# Reading a minibinder interface on yeast ribosomal protein eL31A

A lone tryptophan sits on a helix of eL31A, a protein of the large ribosomal subunit of *Saccharomyces cerevisiae*. The surface around it, which mixes small nonpolar residues with lysines and arginines, is the site for a 76-residue helical minibinder.

The target sequence: AGLKDVVTREYTINLHKRLHGVSFKKRAPRAVKEIKKFAKLHMGTDDVRLAPELNQAIWKRGVKGVEYRLRLRISRKRNEEEDAKNPLFSYVEPVLVASAKGLQTVVVEEDA

The starting binder: GIKEIINMAADMINAMDQIPLPEIIIMYDDFMSKARQAYEETESPEAKAQIEEMMEFVEGLLEIEEEDAAEEAANQ

Here is the predicted structure of the unmutated complex.
């Protein structure tokens, strides 16, 4: 049941294992795909949208220098488009922290 | 300008798992055309480097999509 349709949570994604064996030039593109997959798993939406700021954070040190851990704010929202095939979508933003190590998942916002 | 390129890359990233590969290729070609133009028009070395990195990123993204599609077909 979808008791809580709208929710916002903060997560830390560990990209170290997810990028193991990936060639240097493909690490940042793969990281983007892994983040979308992570959000789909945790929020249960097929429609995942990444903020431009998150994309830039991923390739900030070049496509080869992807950070191993990122703090993410993932929001599940109602899709207001008239012809939307998905009633909900997830929006992913970077959270600026000095270190994402050891941070736990937290709930930021839920439906009233 | 560079903002347009940033937005186009974001659109491509968000659309790529929602549309078929031929449409992704069309977005890729449009992005690359606009990015090359922006690269030539931009005089800032930092902006040029950023455009180059976005082009490399988007190229890698398409390659991954093509590889994933081929791998899926091979596992049939």
């Amino acid at each position: 049941a979808g008791l809580k349709d709208v929710v916002t949570r903060e997560y830390t994604i560990n990209l170290h294992k997810r990028l193991h064996g990936v060639s240097f030039k493909k690490r940042a593109p793969r990281a983007v795909k892994e983040i979308k997959k992570f959000a789909k798993l945790h929020m249960g939406t097929d429609d995942v949208r990444l903020a431009p700021e998150l994309n830039q954070a991923i390739w900030k040190r070049g496509v080869k220098g992807v950070e191993y851990r990122l703090r993410l704010r993932i929001s599940r929202k109602r899709n207001e488009e008239e012809d939307a095939k998905n009633p909900l979508f997830s929006y992913v933003e970077p959270v600026l922290v000095a270190s994402a190590k050891g941070l736990q998942t937290v709930v930021v916002e839920e439906d009233a | 300008g560079i903002k347009e390129i940033i937005n186009m890359a974001a659109d491509m990233i968000n659309a790529m798992d929602q549309i078929p590969l031929p449409e992704i290729i069309i977005m890729y070609d449009d992005f690359m055309s606009k990015a090359r133009q922006a690269y030539e028009e931009t005089e800032s070395p930092e902006a040029k480097a950023q455009i180059e990195e976005m082009m490399e990123f988007v190229e890698g993204l398409l390659e991954i999509e093509e590889e994933d599609a081929a791998e899926e077909a091979a596992n049939q």

Every structure and binding outcome here is a computed prediction, with nothing measured at the bench. A script chooses the substitutions, and each variant is built on and compared with the current lead, the best design so far.

## 1. Glu53 to Leu

In silico, changing binder Glu53 to Leu should raise affinity for the target. On helix 3, the glutamate only grazes target Trp59, Gly62 and Val63, whereas the leucine settles against Gly62. Binder Gln18 also gains a hydrogen bond to the backbone of target Asp46. An uncharged side chain may better suit position 53's uncharged neighbours. This variant becomes the current lead.

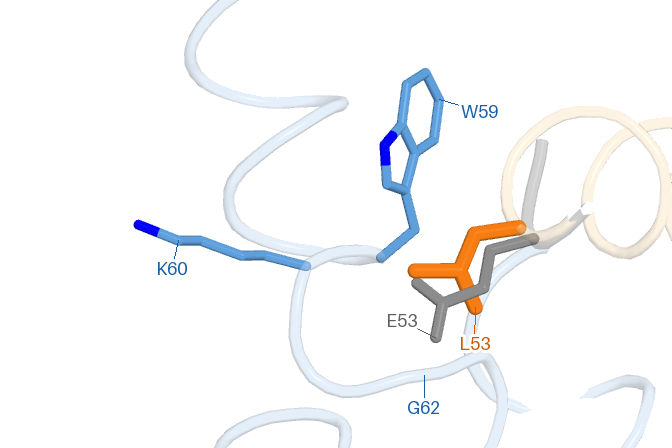
Glu53 to Leu, with the old side chain in gray, the new one in orange, and target Trp59, Lys60 and Gly62 in blue. Throughout, dashed lines are the polar contacts of just the one model drawn; the text counts only contacts that most of the models share.

## 2. Ala10 to Thr, Ile13 to Val, Gln50 to Met, Ile64 to Val

Next come Ala10 to Thr, Ile13 to Val, Gln50 to Met and Ile64 to Val, and predicted affinity improves slightly. On helix 1, Thr10 rests against target Pro52 and Asn55, which alanine hardly reaches, and hydrogen bonds to Asn55. Val13 keeps target Val32 and Leu50 but leaves Asn55.

On helix 3, Met50 reaches target Trp59, where glutamine has no lasting contact, and Val64 gives up target Pro29 and Arg30. No single substitution can take the credit, and all carry forward.

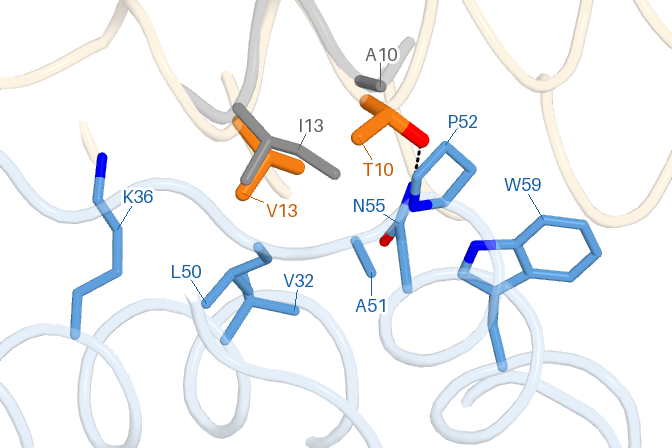
Ile13 to Val and Ala10 to Thr, near target Val32, Leu50, Pro52 and Asn55.

## 3. Ala9 to Pro, Ile24 to Phe

The predicted consequence of Ala9 to Pro with Ile24 to Phe is stronger binding. Position 9, on helix 1, only brushes target Asn55 either way, and position 24, on helix 2, stays off the interface. Binder Leu53 gains contact with target Trp59, but the substituted residues' own contacts don't explain the improvement. Both join the current lead.

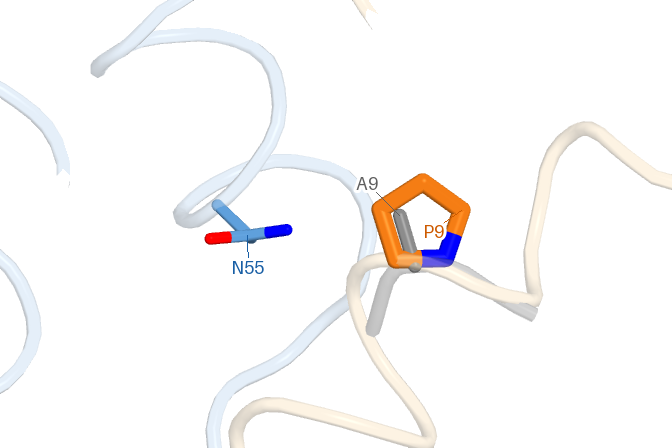
Ala9 to Pro, beside target Asn55.

## 4. Pro22 to Glu

With Pro22 to Glu, the modelled binder may well hold the target much as before. Neither residue at this helix 2 position engages the target consistently, which probably accounts for the indifference. The current lead keeps its proline.

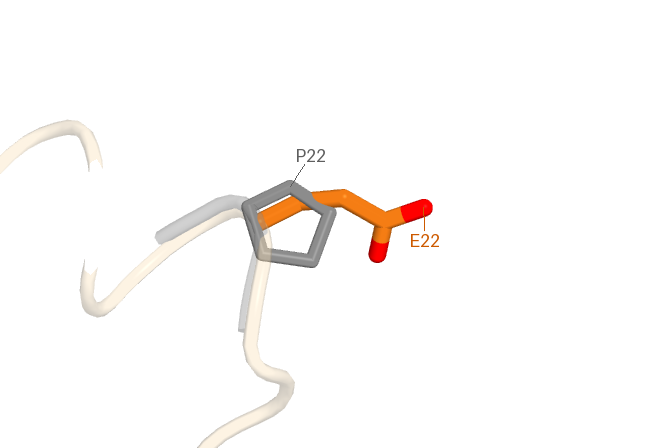
Pro22 to Glu, with no target residue near enough to draw.

## 5. Thr10 to Tyr, Phe57 to Tyr, Leu61 to Phe, Asp68 to Glu

There is reason to expect that Thr10 to Tyr, Phe57 to Tyr, Leu61 to Phe and Asp68 to Glu together make binding far weaker. Tyr10 abandons target Asn55 for the Leu50 backbone. On helix 3, Tyr57 hydrogen bonds to Asn55 but loses target Val32, which Phe61 now touches. Glu68 retains the salt bridges to target Arg30 and Lys33.

Elsewhere, binder Val13 loses target Val32, and binder Asp17 loses target Lys40. The larger side chains may collectively crowd the interface, and the set is dropped.

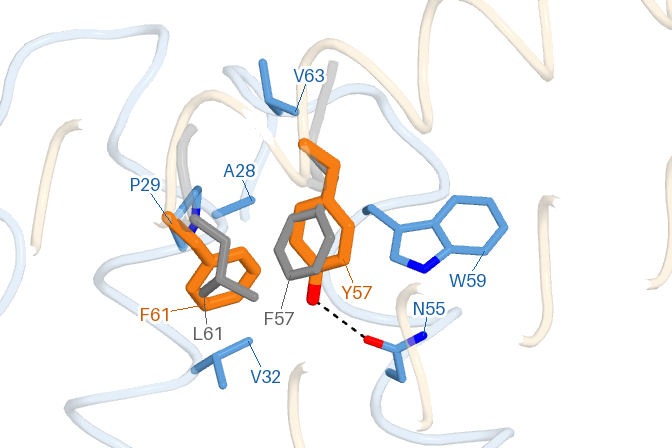
Phe57 to Tyr and Leu61 to Phe, with target Pro29, Val32, Asn55 and Trp59.

## 6. Val13 to Tyr

In silico, Val13 to Tyr should lower affinity sharply. Tyrosine keeps valine's contacts and adds hydrogen bonds to the target backbone at Ala51 and Asn55. However, binder Thr10 no longer nestles against Asn55, and binder Asp17 trades its salt bridges with target Lys36 and Lys40 for Lys33. The ring seems too big to fit without disturbing its neighbours, so valine stays.

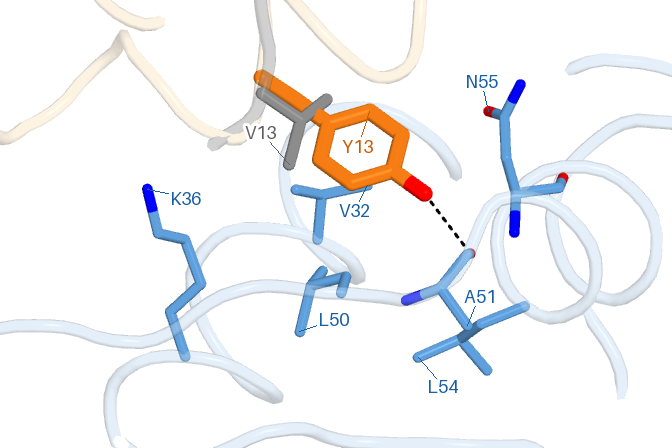
Val13 to Tyr, among target Val32, Lys36, Leu50, Ala51 and Asn55.

## 7. Asp17 to Val

This variant changes Asp17 to Val, and computed affinity falls steeply. From a binder loop, the aspartate pairs with target Lys36 and Lys40. Valine instead lies against target Val32 and Asn55, with a backbone hydrogen bond to Lys36. The binder shifts, pulling its Thr10 off target Pro52 and Asn55. The charge probably helps position the binder, and Asp17 remains.

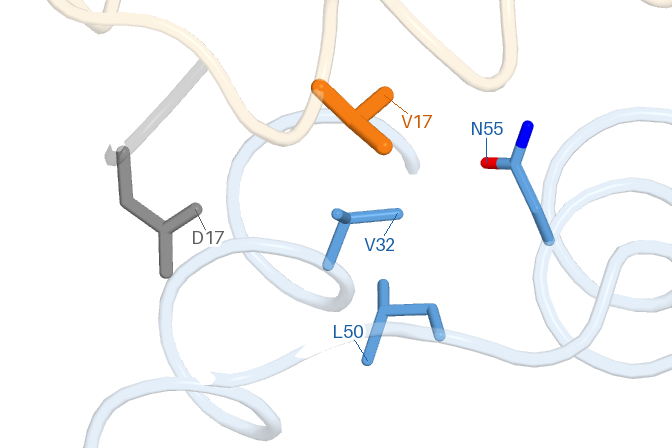
Asp17 to Val, with the old binder overlaid on the new pose beside target Val32, Leu50 and Asn55.

## 8. Leu53 to Gln

The expected consequence of Leu53 to Gln is roughly preserved binding. Leucine lies against target Trp59 and Lys60, while glutamine keeps Trp59 and hydrogen bonds to the Lys60 backbone. This position apparently accepts a neutral polar side chain as readily as a greasy one. The current lead is unchanged.

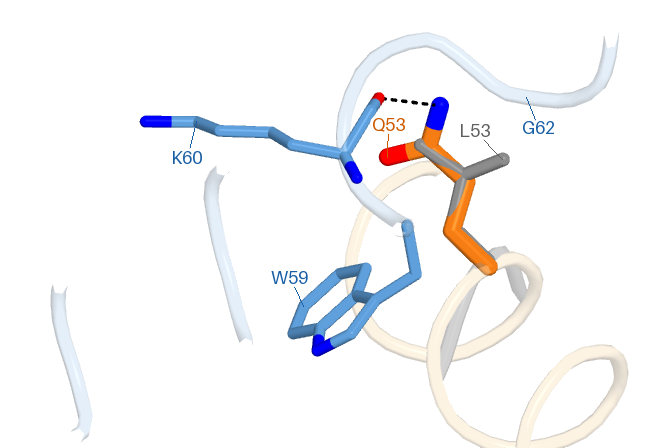
Leu53 to Gln, next to target Trp59, Lys60 and Gly62.

## 9. Leu61 to Tyr

With Leu61 to Tyr, the prediction is that the design may well bind less avidly. Leucine touches target Pro29, and tyrosine extends to Val32 and Lys33 as well. Yet binder Asn14 loses its backbone hydrogen bond to target Lys36, and binder Met16 and Glu67 lose packing. The bulkier ring may cost more elsewhere than it gains locally. Leucine stays.

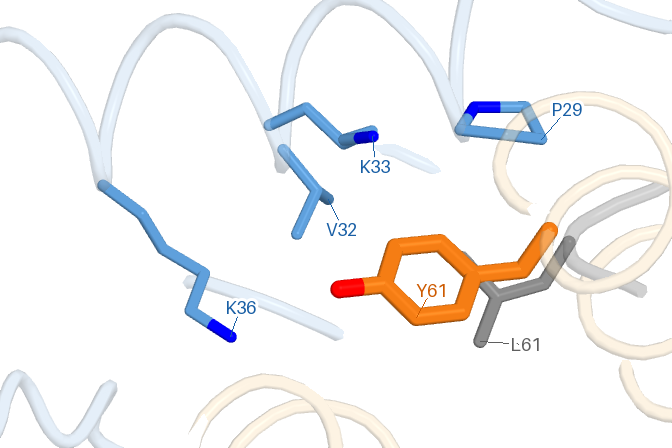
Leu61 to Tyr, with target Pro29, Val32, Lys33 and Lys36.

## 10. Leu53 to Gln, Phe57 to Gln

There is reason to expect that Leu53 to Gln plus Phe57 to Gln weakens binding. Phe57 spans target Ala28, Pro29, Val32, Asn55 and Trp59, but Gln57 manages only Trp59 and a hydrogen bond to Asn55. Gln53 swaps leucine's packing for a hydrogen bond to the Trp59 backbone, and binder Met50 and Met54 lose that tryptophan.

Since Gln53 alone is tolerated, the likelier cause is removing the ring from a largely nonpolar patch. Neither substitution is kept.

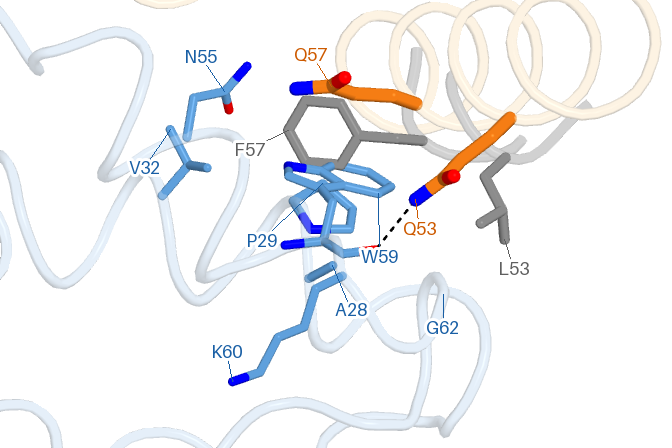
Phe57 to Gln and Leu53 to Gln, facing target Ala28, Pro29, Val32, Asn55 and Trp59.

## 11. Glu65 to Trp

In silico, Glu65 to Trp should lower affinity. The helix 3 glutamate forms a salt bridge with target Lys33, whereas tryptophan finds no stable partner, and binder Val64 loses Lys33 too. Complementary charge appears more useful here than size, and Glu65 stays.

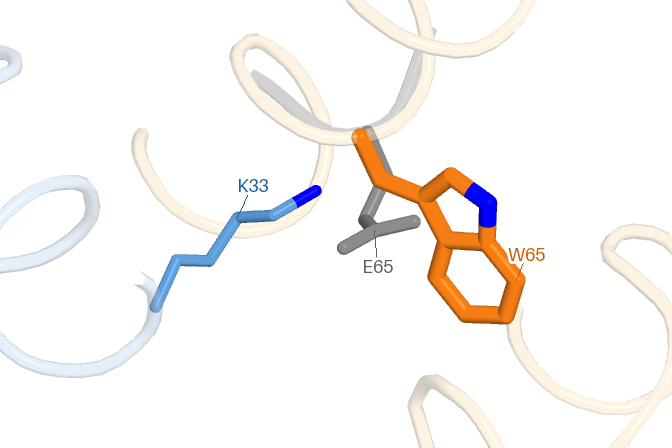
Glu65 to Trp, near target Lys33.

## 12. Gln18 to Asn, Glu63 to Asp

Here the substitutions are Gln18 to Asn and Glu63 to Asp, and predicted affinity is about the same. Both shorten a side chain. In the loop, Asn18 loses the hydrogen bond to the target's Asp46 backbone and merely skims Asp47. On helix 3, Asp63 loses the salt bridge to target Lys25 and grazes Lys26. Those bonds look dispensable, but the current lead stands.

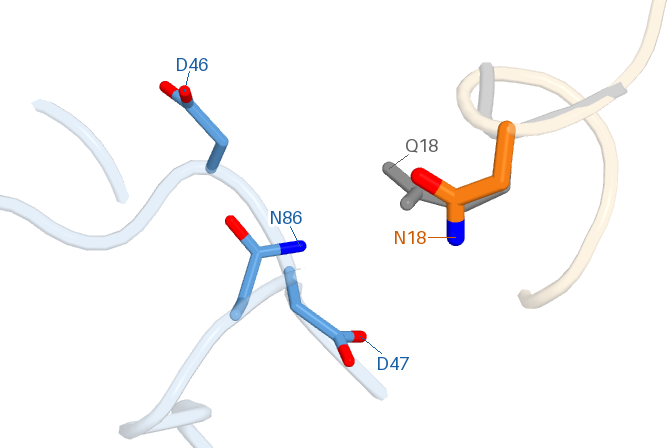
Gln18 to Asn, with target Asp46, Asp47 and Asn86.

## 13. Thr10 to Phe, Phe57 to Met, Leu61 to Val, Glu67 to Ala

The computed consequence of Thr10 to Phe, Phe57 to Met, Leu61 to Val and Glu67 to Ala is greatly weakened binding. The old residues hydrogen bond to target Asn55, cover the patch around Pro29 and pair with Lys26. The variant cannot be placed reliably on the target, so there are no new contacts to explain the drop. It is set aside.

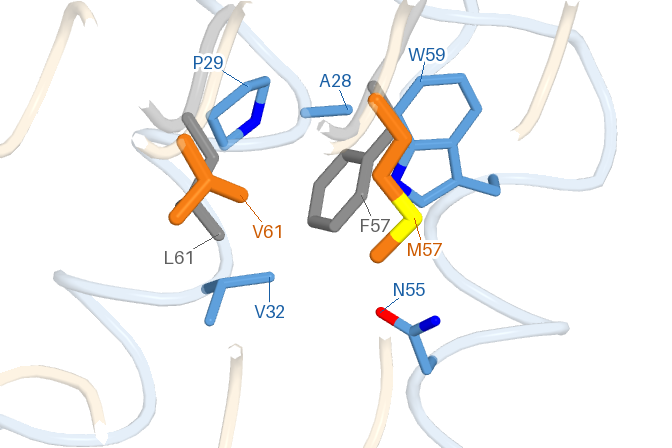
Phe57 to Met and Leu61 to Val, with target Pro29, Val32 and Trp59.

## 14. Val13 to Ile, Met50 to Glu, Leu53 to Glu, Val64 to Ile

With Val13 to Ile, Met50 to Glu, Leu53 to Glu and Val64 to Ile, the modelled design may well bind far less avidly. Both glutamates give up close packing with target Trp59, although Glu53 finds a salt bridge to target Lys64. Ile13 exchanges target Leu50 for Asn55, which binder Thr10 loses, and Ile64 exchanges target Lys33 for Arg30. Charge beside the tryptophan is a plausible cause, though it isn't isolated here. None carries forward.

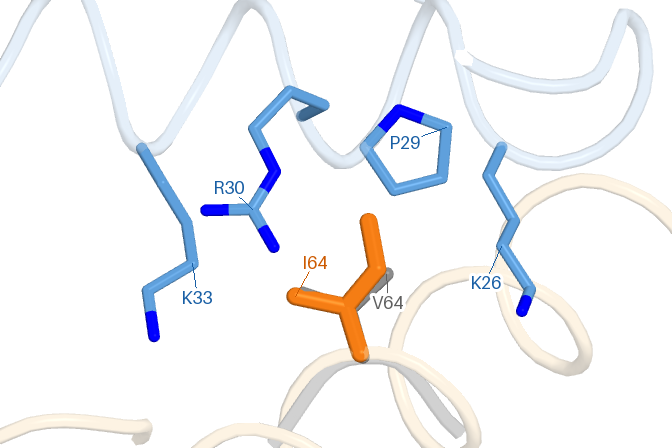
Val64 to Ile, alongside target Lys26, Pro29, Arg30 and Lys33.

## 15. Met16 to Ala

There is reason to expect that Met16 to Ala makes binding slightly stronger. The helix 1 methionine leans on target Lys33, while alanine makes no lasting contact. Binder Glu65 now packs against that lysine as well as pairing with its charge, so the smaller residue may be making room. This variant becomes the current lead.

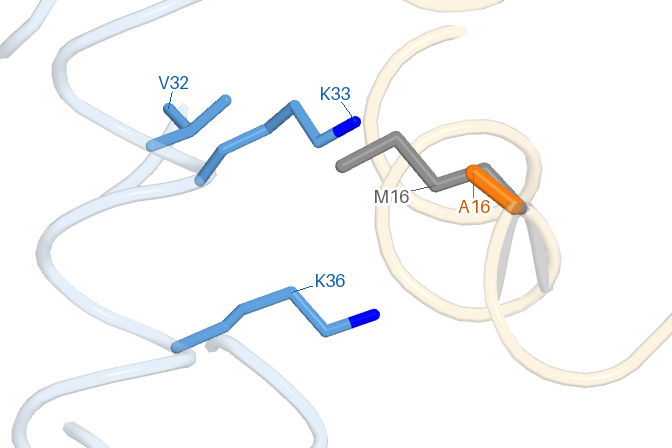
Met16 to Ala, near target Val32, Lys33 and Lys36.

## What eL31A wants from a binder

The best design overall is variant 15: GIKEIINMPTDMVNAADQIPLPEFIIMYDDFMSKARQAYEETESPEAKAMIELMMEFVEGLLEVEEEDAAEEAANQ

It carries Pro9, Thr10, Val13, Ala16, Phe24, Met50, Leu53 and Val64. Its interface is confidently modelled, and its predicted binding is far better than the starting design's.

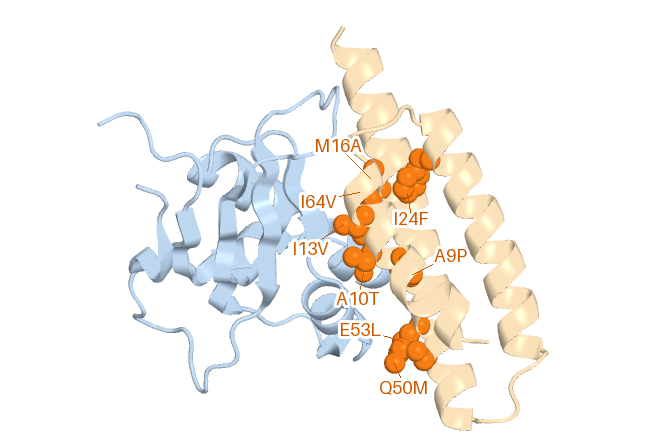
The final complex, with the target pale blue, the binder pale orange and side chains that differ from the start as orange spheres.

The predictions favor a nonpolar core on binder helix 3. Phe57 reaches from target Pro29 and Val32 to Trp59, Leu61 sits alongside, and uncharged residues at 50, 53 and 54 surround the tryptophan. On helix 1 they favor compact side chains, with Thr10 hydrogen bonding to target Asn55, Val13 against Val32 and Leu50, and Asn14 bonding to the Leu50 backbone.

Around that core, they favor acids facing the target's basic residues, especially Asp17 for Lys36 and Lys40, and Glu65 for Lys33. Binder Glu67 and Asp68 extend the pattern, though neither is tested alone.

They disfavor tyrosine at 13 or 61, nonpolar replacements at 17 or 65, and probably both the loss of the ring at 57 and acids beside target Trp59. Extra contacts from a larger side chain are worth little in these models if its neighbours lose their own.